Mutations in an antibody Fv against a DUF7693 domain-containing protein

The target was a DUF7693 domain-containing protein: MIEDGVNSLTAREVSQVLREAVFGRSHMRKTGPQRWDEMFVGLFVIDIEGWRITIFNDCDELDYCERCESPDGRVWCFDSGDRYGTDPIALLSTWEHGMLESLLRSL

The starting Fv, numbered sequentially along each chain, was: VH: QVQLQQWGAGLLKPSETLSLTCAVYGGSISDYKWSWIRQPPGKGLEWIGEITRGGKMYYNPSLKSRVTMSVDTSKNQFSLKVSSVTAADTAVYFCARIAYSYSKETVWGKGTTVTVSS VL: QSVLTQPPSASGTPGQRVSISCSGSSSNSVMEFVWWYQQLPGTAPKLLIFQNYYRPSGVPDRFSGSKSGTSASLAISGLRSEDEADYYCAAVDNSLKSLVFGTGTKVTVL

The predicted pose of the binder on its target:
């Protein structure tokens, strides 16, 4: 069991989970009643077939991934000191990023 | 890199309408959200409001009745109007792209000094 | 509307640590996330800390943020003359969908 704050998921794994939803191969849903485009600023939690992903909404702009938990309990957490662009959102292409924003707005 | 250039009338009389414009260079106005902030002389920052990428507008509740923001996508510009000005509206006015998170770049205009005479 | 109260001034000598508090005062305020801005004389503000304690790329690690309840703090360790500036906290009021700046703190390096 990973207990010391070390990520047991990679940003690439999380980014791929997001891509599967973008391409329609998995189902994304919101976990609370608030709509993406009605939130001002804050963390928004989505579920993609048991993957719990927390992302930052900056006034309807998809920003970064704060946290991801896999169905089997593996975890990825944001670290602002990581200079290699390991944020799962930063790994998306421009088109994938825009499609994900559209999906978020449709929840 | 996004750059902002702002202009507008610098000297107003009480009851007039303040009108400022901010032009966006190095990016499309439709791709980002935009904000107005003011700073009275020797005082702190006051957020006036912001315009989202979808055109939704949020205003400081204390100013909402007198403030209007607008976007002109054909000119790649956004604007601020403050009606019925008084001496309390004397300030430096900044247009900006305000980021709330790490991954977004915050960009500020250089400011426009507005003085409301007595 | 929320008010974020900061001390009007703080000072130290080079190498010292200076701390600036930021306190929410409204019972309806949600001070979940705090941002810190530095404003050098005659310039526009610059982001130092986002979401309580994260530093943007390029901000030295001698700047640190912390938060406890409705109070937040910015610490400047190893104070340098170039740190002489005004510092503002900011927070989002999600009920009013507005950004609120703190009252500001002038830091003087002696």
């Amino acid at each position: 069991m990973i207990e010391d704050g070390v990520n047991s998921l990679t940003a690439r794994e999380v980014s791929q989970v997001l891509r599967e939803a973008v391409f329609g191969r998995s189902h994304m849903r919101k976990t609370g009643p608030q709509r993406w485009d009605e939130m001002f600023v804050g963390l928004f939690v989505i579920d993609i077939e048991g993957w719990r992903i927390t992302i930052f909404n900056d006034c309807d702009e998809l920003d970064y991934c704060e946290r991801c938990e896999s169905p089997d309990g593996r975890v990825w957490c944001f670290d602002s000191g990581d200079r290699y662009g390991t944020d799962p959102i930063a790994l998306l292409s421009t088109w994938e990023h825009g499609m994900l924003e559209s999906l978020l707005r449709s929840l | 890199q996004v750059q902002l250039q702002q202009w507008g009338a610098g000297l107003l009389k009480p009851s007039e309408t303040l009108s400022l414009t901010c032009a966006v260079y190095g990016g499309s106005i439709s791709d980002y959200k935009w904000s107005w902030i003011r700073q009275p002389p020797g005082k702190g920052l006051e957020w006036i409001g912001e315009i989202t990428r979808g055109g939704k507008m949020y205003y400081n509740p204390s100013l909402k009745s007198r403030v209007t923001m607008s976007v002109d996508t054909s000119k790649n510009q956004f604007s601020l109007k403050v009606s019925s000005v008084t001496a309390a509206d004397t300030a430096v006015y900044f247009c900006a792209r305000i980021a709330y998170s790490y991954s977004k770049e915050t960009v500020w205009g250089k400011g426009t000094t507005v003085t409301v005479s007595s | 509307q929320s008010v974020l109260t900061q001390p009007p001034s703080a000072s130290g000598t080079p190498g010292q640590r200076v701390s600036i508090s930021c306190s929410g005062s409204s019972s309806n305020s949600v001070m979940e996330f705090v941002w810190w801005y530095q404003q050098l004389p005659g310039t526009a503000p610059k982001l130092l800390i986002f979401q309580n304690y994260y530093r943007p790329s390029g901000v030295p690690d001698r700047f640190s943020g912390s938060k406890s309840g409705t109070s937040a703090s910015l610490a400047i360790s190893g104070l340098r003359s170039e740190d002489e500036a005004d510092y503002y906290c900011a927070a989002v009021d999600n009920s009013l969908k507005s950004l609120v700046f703190g009252t500001g703190t002038k830091v003087t390096v002696l």

All structures and outcomes came from computational prediction, not from experiment.

The first variant carried S103T in VH, where the CDR-H3 serine had hydrogen-bonded to target Asp63. Under this mutation, predicted affinity went up, and the variant became the incumbent. Threonine kept the bond and also packed against Asp63, suggesting that its extra methyl group improved the fit.

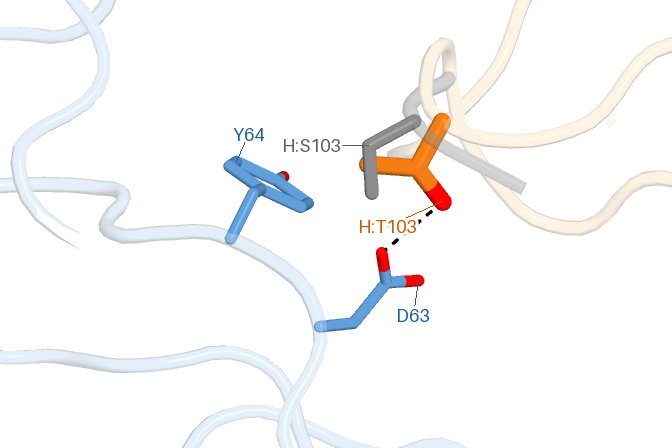
VH S103T is shown with the old side chain gray, the new one orange, and target Asp63 and Tyr64 blue. In every panel, a dashed line is a polar contact in that particular model; the description keeps to bonds found in a majority of the models.

Next came VL R55Y, V92F and N94F. The arginine had made a backbone hydrogen bond with target Ser80, the valine had touched Phe40 and Val41, and the asparagine had bonded to the Val41 backbone. In the model, these mutations appeared to leave the Fv worse at binding. Both phenylalanines reached the target, but both hydrogen bonds disappeared, a plausible cause.

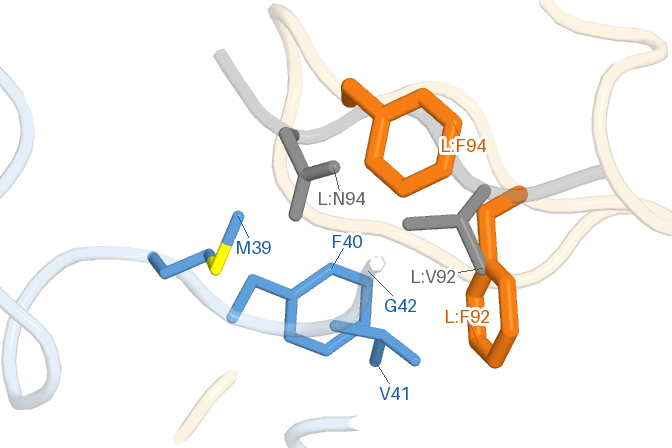
VL V92F and N94F are shown with target Phe40 and Val41.

VH Y102P replaced a CDR-H3 tyrosine that lay against target Tyr64, Phe78 and Asp87 and hydrogen-bonded to the last. The variant was predicted to bind no differently from the incumbent. Proline lost Asp87 but retained both aromatic partners, and a new salt bridge from VH Lys104 to target Asp63 may have compensated.

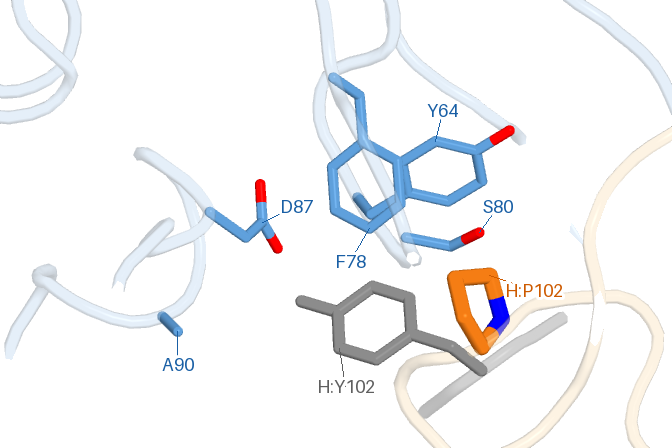
VH Y102P is shown with target Tyr64, Phe78 and Asp87.

VH R53N replaced a CDR-H2 arginine that formed salt bridges with target Glu61 and Glu101. When it was made, computed binding stayed put. Asparagine found no lasting partner, so these bridges seemed dispensable.

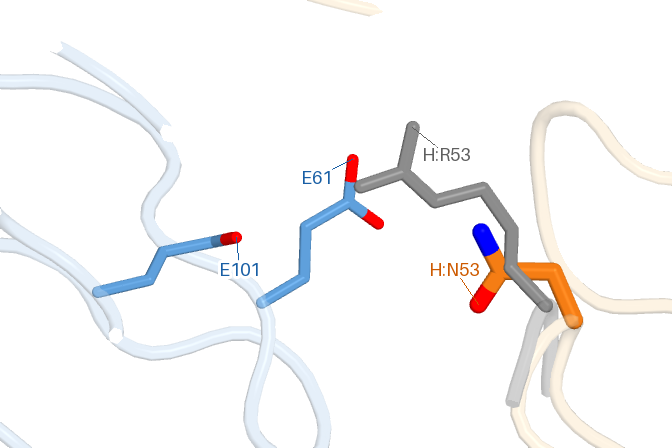
VH R53N is shown with target Glu61 and Glu101.

VH Y100R and Y102P were examined with VL Y54R. VH Tyr100 had touched target Val41, Phe56 and Asp58, VH Tyr102 had the partners described above, and VL Tyr54 in CDR-L2 had contacted target Glu66, Phe78 and Ser80. Modelled binding was unaffected. The VH and VL arginines paired with target Asp58 and Glu66, respectively, while the proline held no steady contact. New charge pairs may have offset lost aromatic packing.

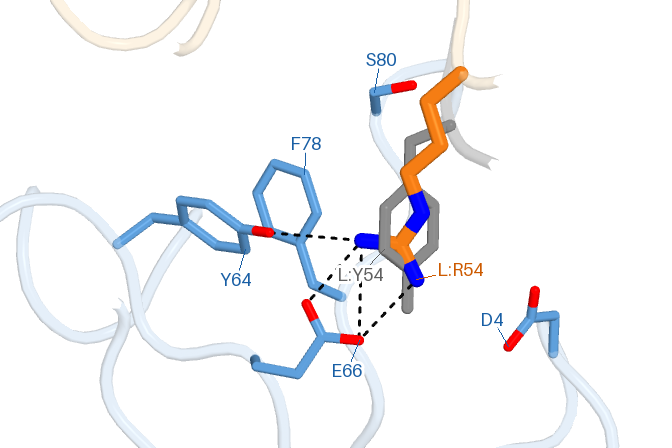
VL Y54R is shown with target Tyr64, Glu66, Phe78 and Ser80.

VH R53A and Y58F and VL N94Q were then added to the incumbent, still the S103T variant. The arginine had paired with target Glu61 and Glu101, the tyrosine had rested on Phe40 and Cys59, and the asparagine had bonded to the Val41 backbone. According to the model, the combination likely enhanced binding, and it became the incumbent. Alanine gave up the bridges, while phenylalanine and glutamine preserved their predecessors' contacts. VH Lys56 gained a hydrogen bond to the target Asp37 backbone, and VL Gln51 packed against target Tyr64. These adjustments may have helped, but no single mutation could be credited.

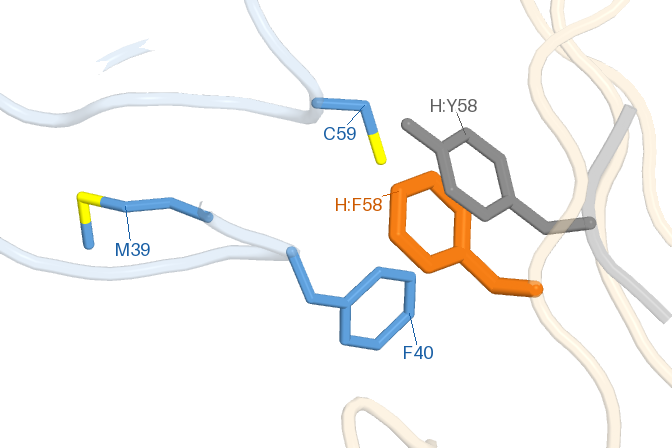
VH Y58F is shown with target Met39, Phe40 and Cys59.

The next variant combined VH Y102P with VL N28D and Y54R. VH Tyr102 had touched target Tyr64, Phe78 and Asp87, VL Asn28 in CDR-L1 had no regular partner, and VL Tyr54 now lay against target Asp79 and Ser80. Under these mutations, predicted affinity held steady. The aspartate stayed out of contact, and the arginine's bridge to target Glu66 perhaps balanced the loss of the Asp87 bond.

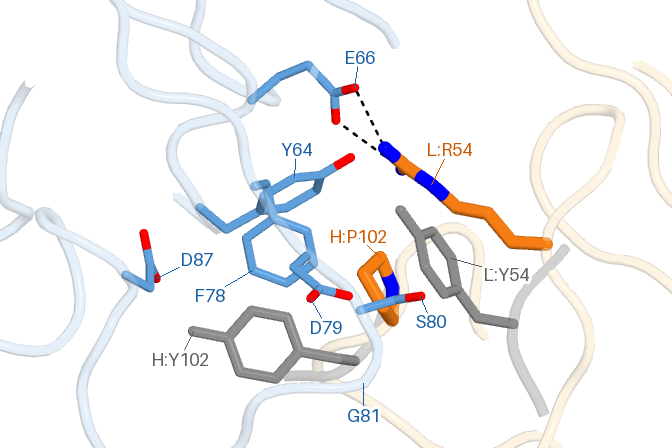
VH Y102P and VL Y54R are shown with target Tyr64, Glu66, Phe78 and Asp87.

The same two tyrosines were replaced again, by VH Y102P and VL Y54R, alongside VH K33H. This CDR-H1 lysine had formed a salt bridge with target Asp58 and touched Cys59. In the model, the Fv appeared no better or worse at binding. The arginine again paired with target Glu66. Histidine kept the Cys59 contact and hydrogen-bonded to Asp58, apparently an adequate substitute for the bridge.

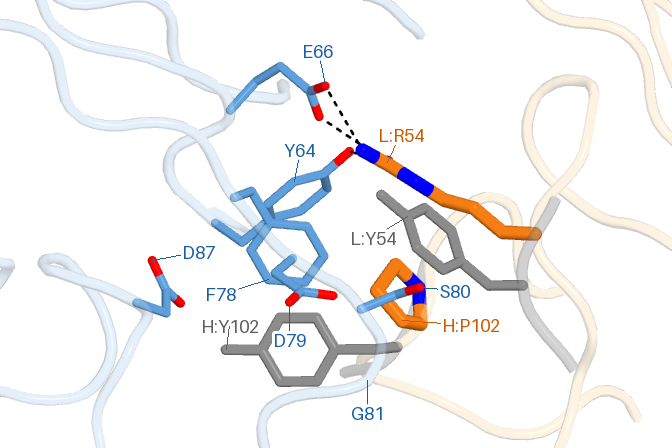
VH Y102P and VL Y54R are shown with target Tyr64, Glu66, Phe78 and Ser80.

VH Y102P and VL Y54R were next joined by VH F58Y, at a CDR-H2 ring that touched target Phe40 and Cys59. This variant was predicted to bind like the incumbent. The restored tyrosine kept both contacts. The arginine bridged to target Asp4 and Glu66 and bonded to Tyr64, possibly making up for what the proline lost.

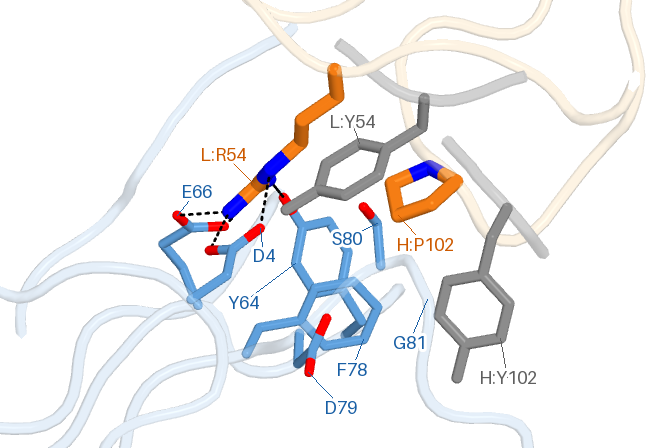
VH Y102P and VL Y54R are shown with target Asp4, Tyr64, Glu66 and Phe78.

VH R97H was combined with VL E32M and V92W. The arginine had no stable target contact, the glutamate had touched target Leu43, and the CDR-L3 valine had sat against Phe40 and Val41. When these mutations were made, computed binding fell sharply. Tryptophan retained the valine's partners, neither histidine nor methionine engaged the target, and the Fv shifted position. Excess bulk at VL position 92 would fit this and the earlier phenylalanine result, although neither mutation was tested alone.

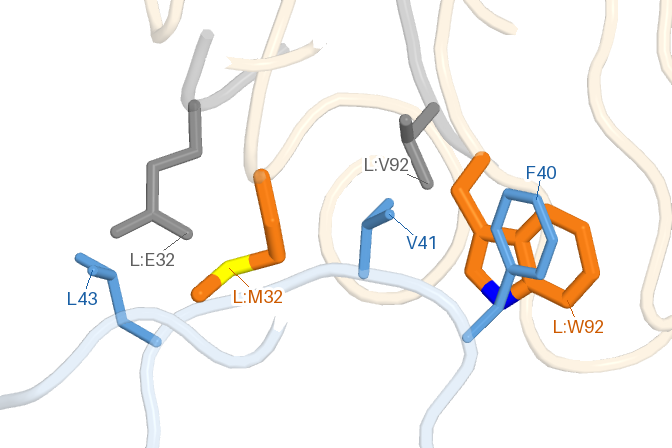
VL V92W and E32M are shown with target Phe40, Val41 and Leu43.

VH K104A was examined next, at a CDR-H3 lysine paired with target Glu61. Predicted binding was unaffected by it. Alanine made no lasting contact, suggesting that the bridge contributed little, as is common when water competes for charged groups.

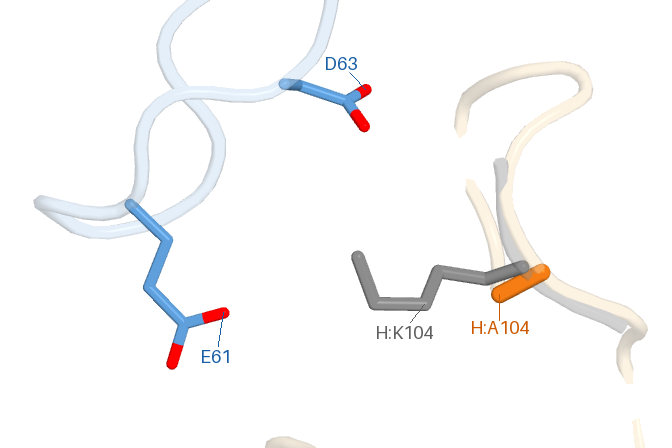
VH K104A is shown with target Glu61 and Asp63.

Another variant carried VH Y100W and S101D with VL S98L. VH Tyr100 had packed against target Val41 and Phe56, VH Ser101 had touched target Phe56 and Tyr64 and bonded to Asp63, and VL Ser98 had only grazed target Phe40. The model indicated that these mutations likely diminished binding greatly. Tryptophan exchanged Phe56 for Asp58, leucine remained peripheral, and the new aspartate sat beside target Asp63. Repulsion in place of a hydrogen bond was a likely contributor, together with lost Phe56 packing.

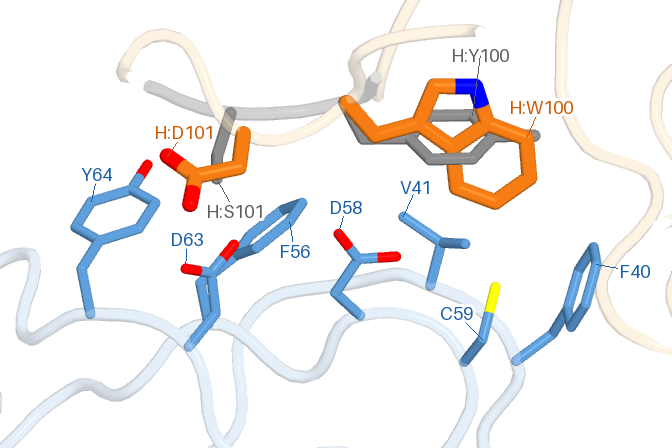
VH Y100W and S101D are shown with target Val41, Phe56, Asp58 and Asp63.

VH F58Y was then made alone, at the phenylalanine lying on target Phe40 and Cys59. Under this reversion, expected affinity held steady. The contacts were unchanged, so the hydroxyl seemed immaterial, and the earlier gain more probably came from VH R53A, VL N94Q or both.

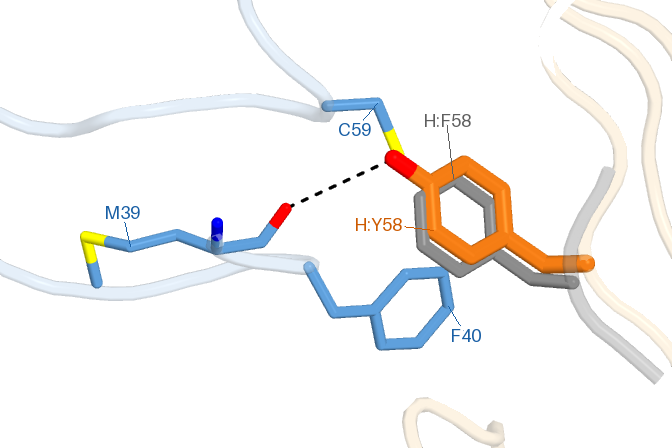
VH F58Y is shown with target Met39, Phe40 and Cys59.

VH Y102P was also made alone on this incumbent, removing the tyrosine that contacted target Tyr64, Phe78 and Asp87. In the model, it appeared to leave the Fv worse at binding. Proline again kept the aromatic partners and lost Asp87. This time, however, VH Lys104 gained no bridge to target Asp63, and VH Lys56 traded its bond to target Asp37 for a bridge to Asp60. The cost of proline therefore seemed to depend on compensation nearby.

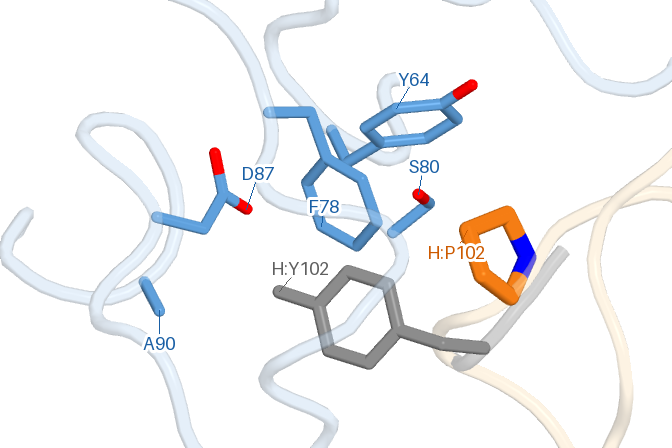
VH Y102P is shown with target Tyr64, Phe78 and Asp87.

VH K33D, Y100K and T103F were made together. The lysine had engaged target Asp58 and Cys59, the tyrosine Val41 and Phe56, and the threonine Asp63. The variant was predicted to be a far weaker binder than the incumbent. VH Lys100 bridged to target Asp58, but VH Asp33 faced the like charges of target Asp58 and Glu61. VH Phe103 left target Asp63 for Tyr64, Phe78 and Asp87, and the Fv moved on the target. Repulsion and crowding of the VH Tyr102 site were both plausible causes.

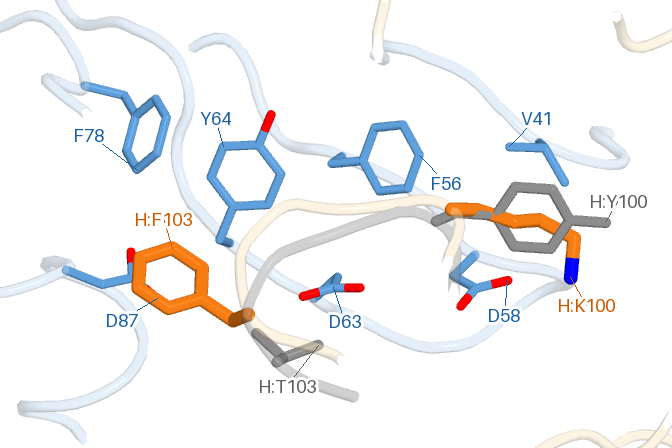
VH Y100K and T103F are shown with target Asp58, Asp63, Tyr64 and Phe78.

The best design carried VH R53A, Y58F and S103T with VL N94Q. It was predicted to bind better than the starting Fv, with moderate confidence in the modelled interface. Its sequence was: VH: QVQLQQWGAGLLKPSETLSLTCAVYGGSISDYKWSWIRQPPGKGLEWIGEITAGGKMFYNPSLKSRVTMSVDTSKNQFSLKVSSVTAADTAVYFCARIAYSYTKETVWGKGTTVTVSS VL: QSVLTQPPSASGTPGQRVSISCSGSSSNSVMEFVWWYQQLPGTAPKLLIFQNYYRPSGVPDRFSGSKSGTSASLAISGLRSEDEADYYCAAVDQSLKSLVFGTGTKVTVL

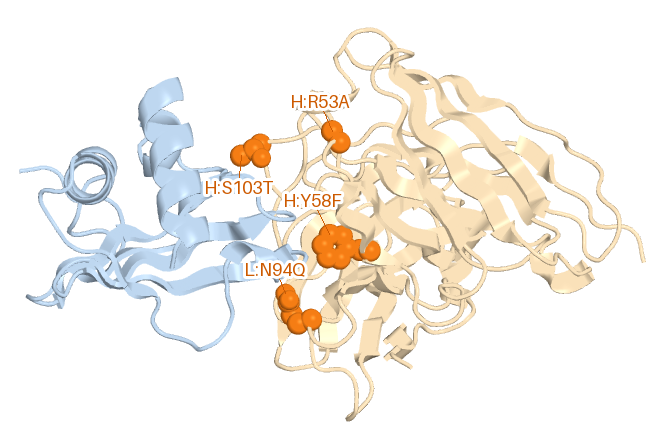
The final complex is shown with the target pale blue, the Fv pale orange and the mutated side chains as orange spheres.

Overall, the predictions favored covering the target's hydrophobic residues while offering hydrogen bonds to its acids. Target Phe40 and Val41 suited phenylalanine or tyrosine at VH 58, a compact valine at VL 92 and a backbone-bonding amide at VL 94. Tyrosines at VH 100 and 102 covered target Phe56, Tyr64 and Phe78, and variants replacing them at best broke even. Target Asp63 suited small hydroxyl residues, serine at VH 101 and threonine at VH 103, while target Asp58 accepted lysine or histidine at VH 33. Salt bridges from VH 53 and 104 appeared optional. The predictions disfavored variants placing acids at VH 33 or 101, or large aromatics at VL 92 or VH 103, although each of these was seen only alongside other mutations.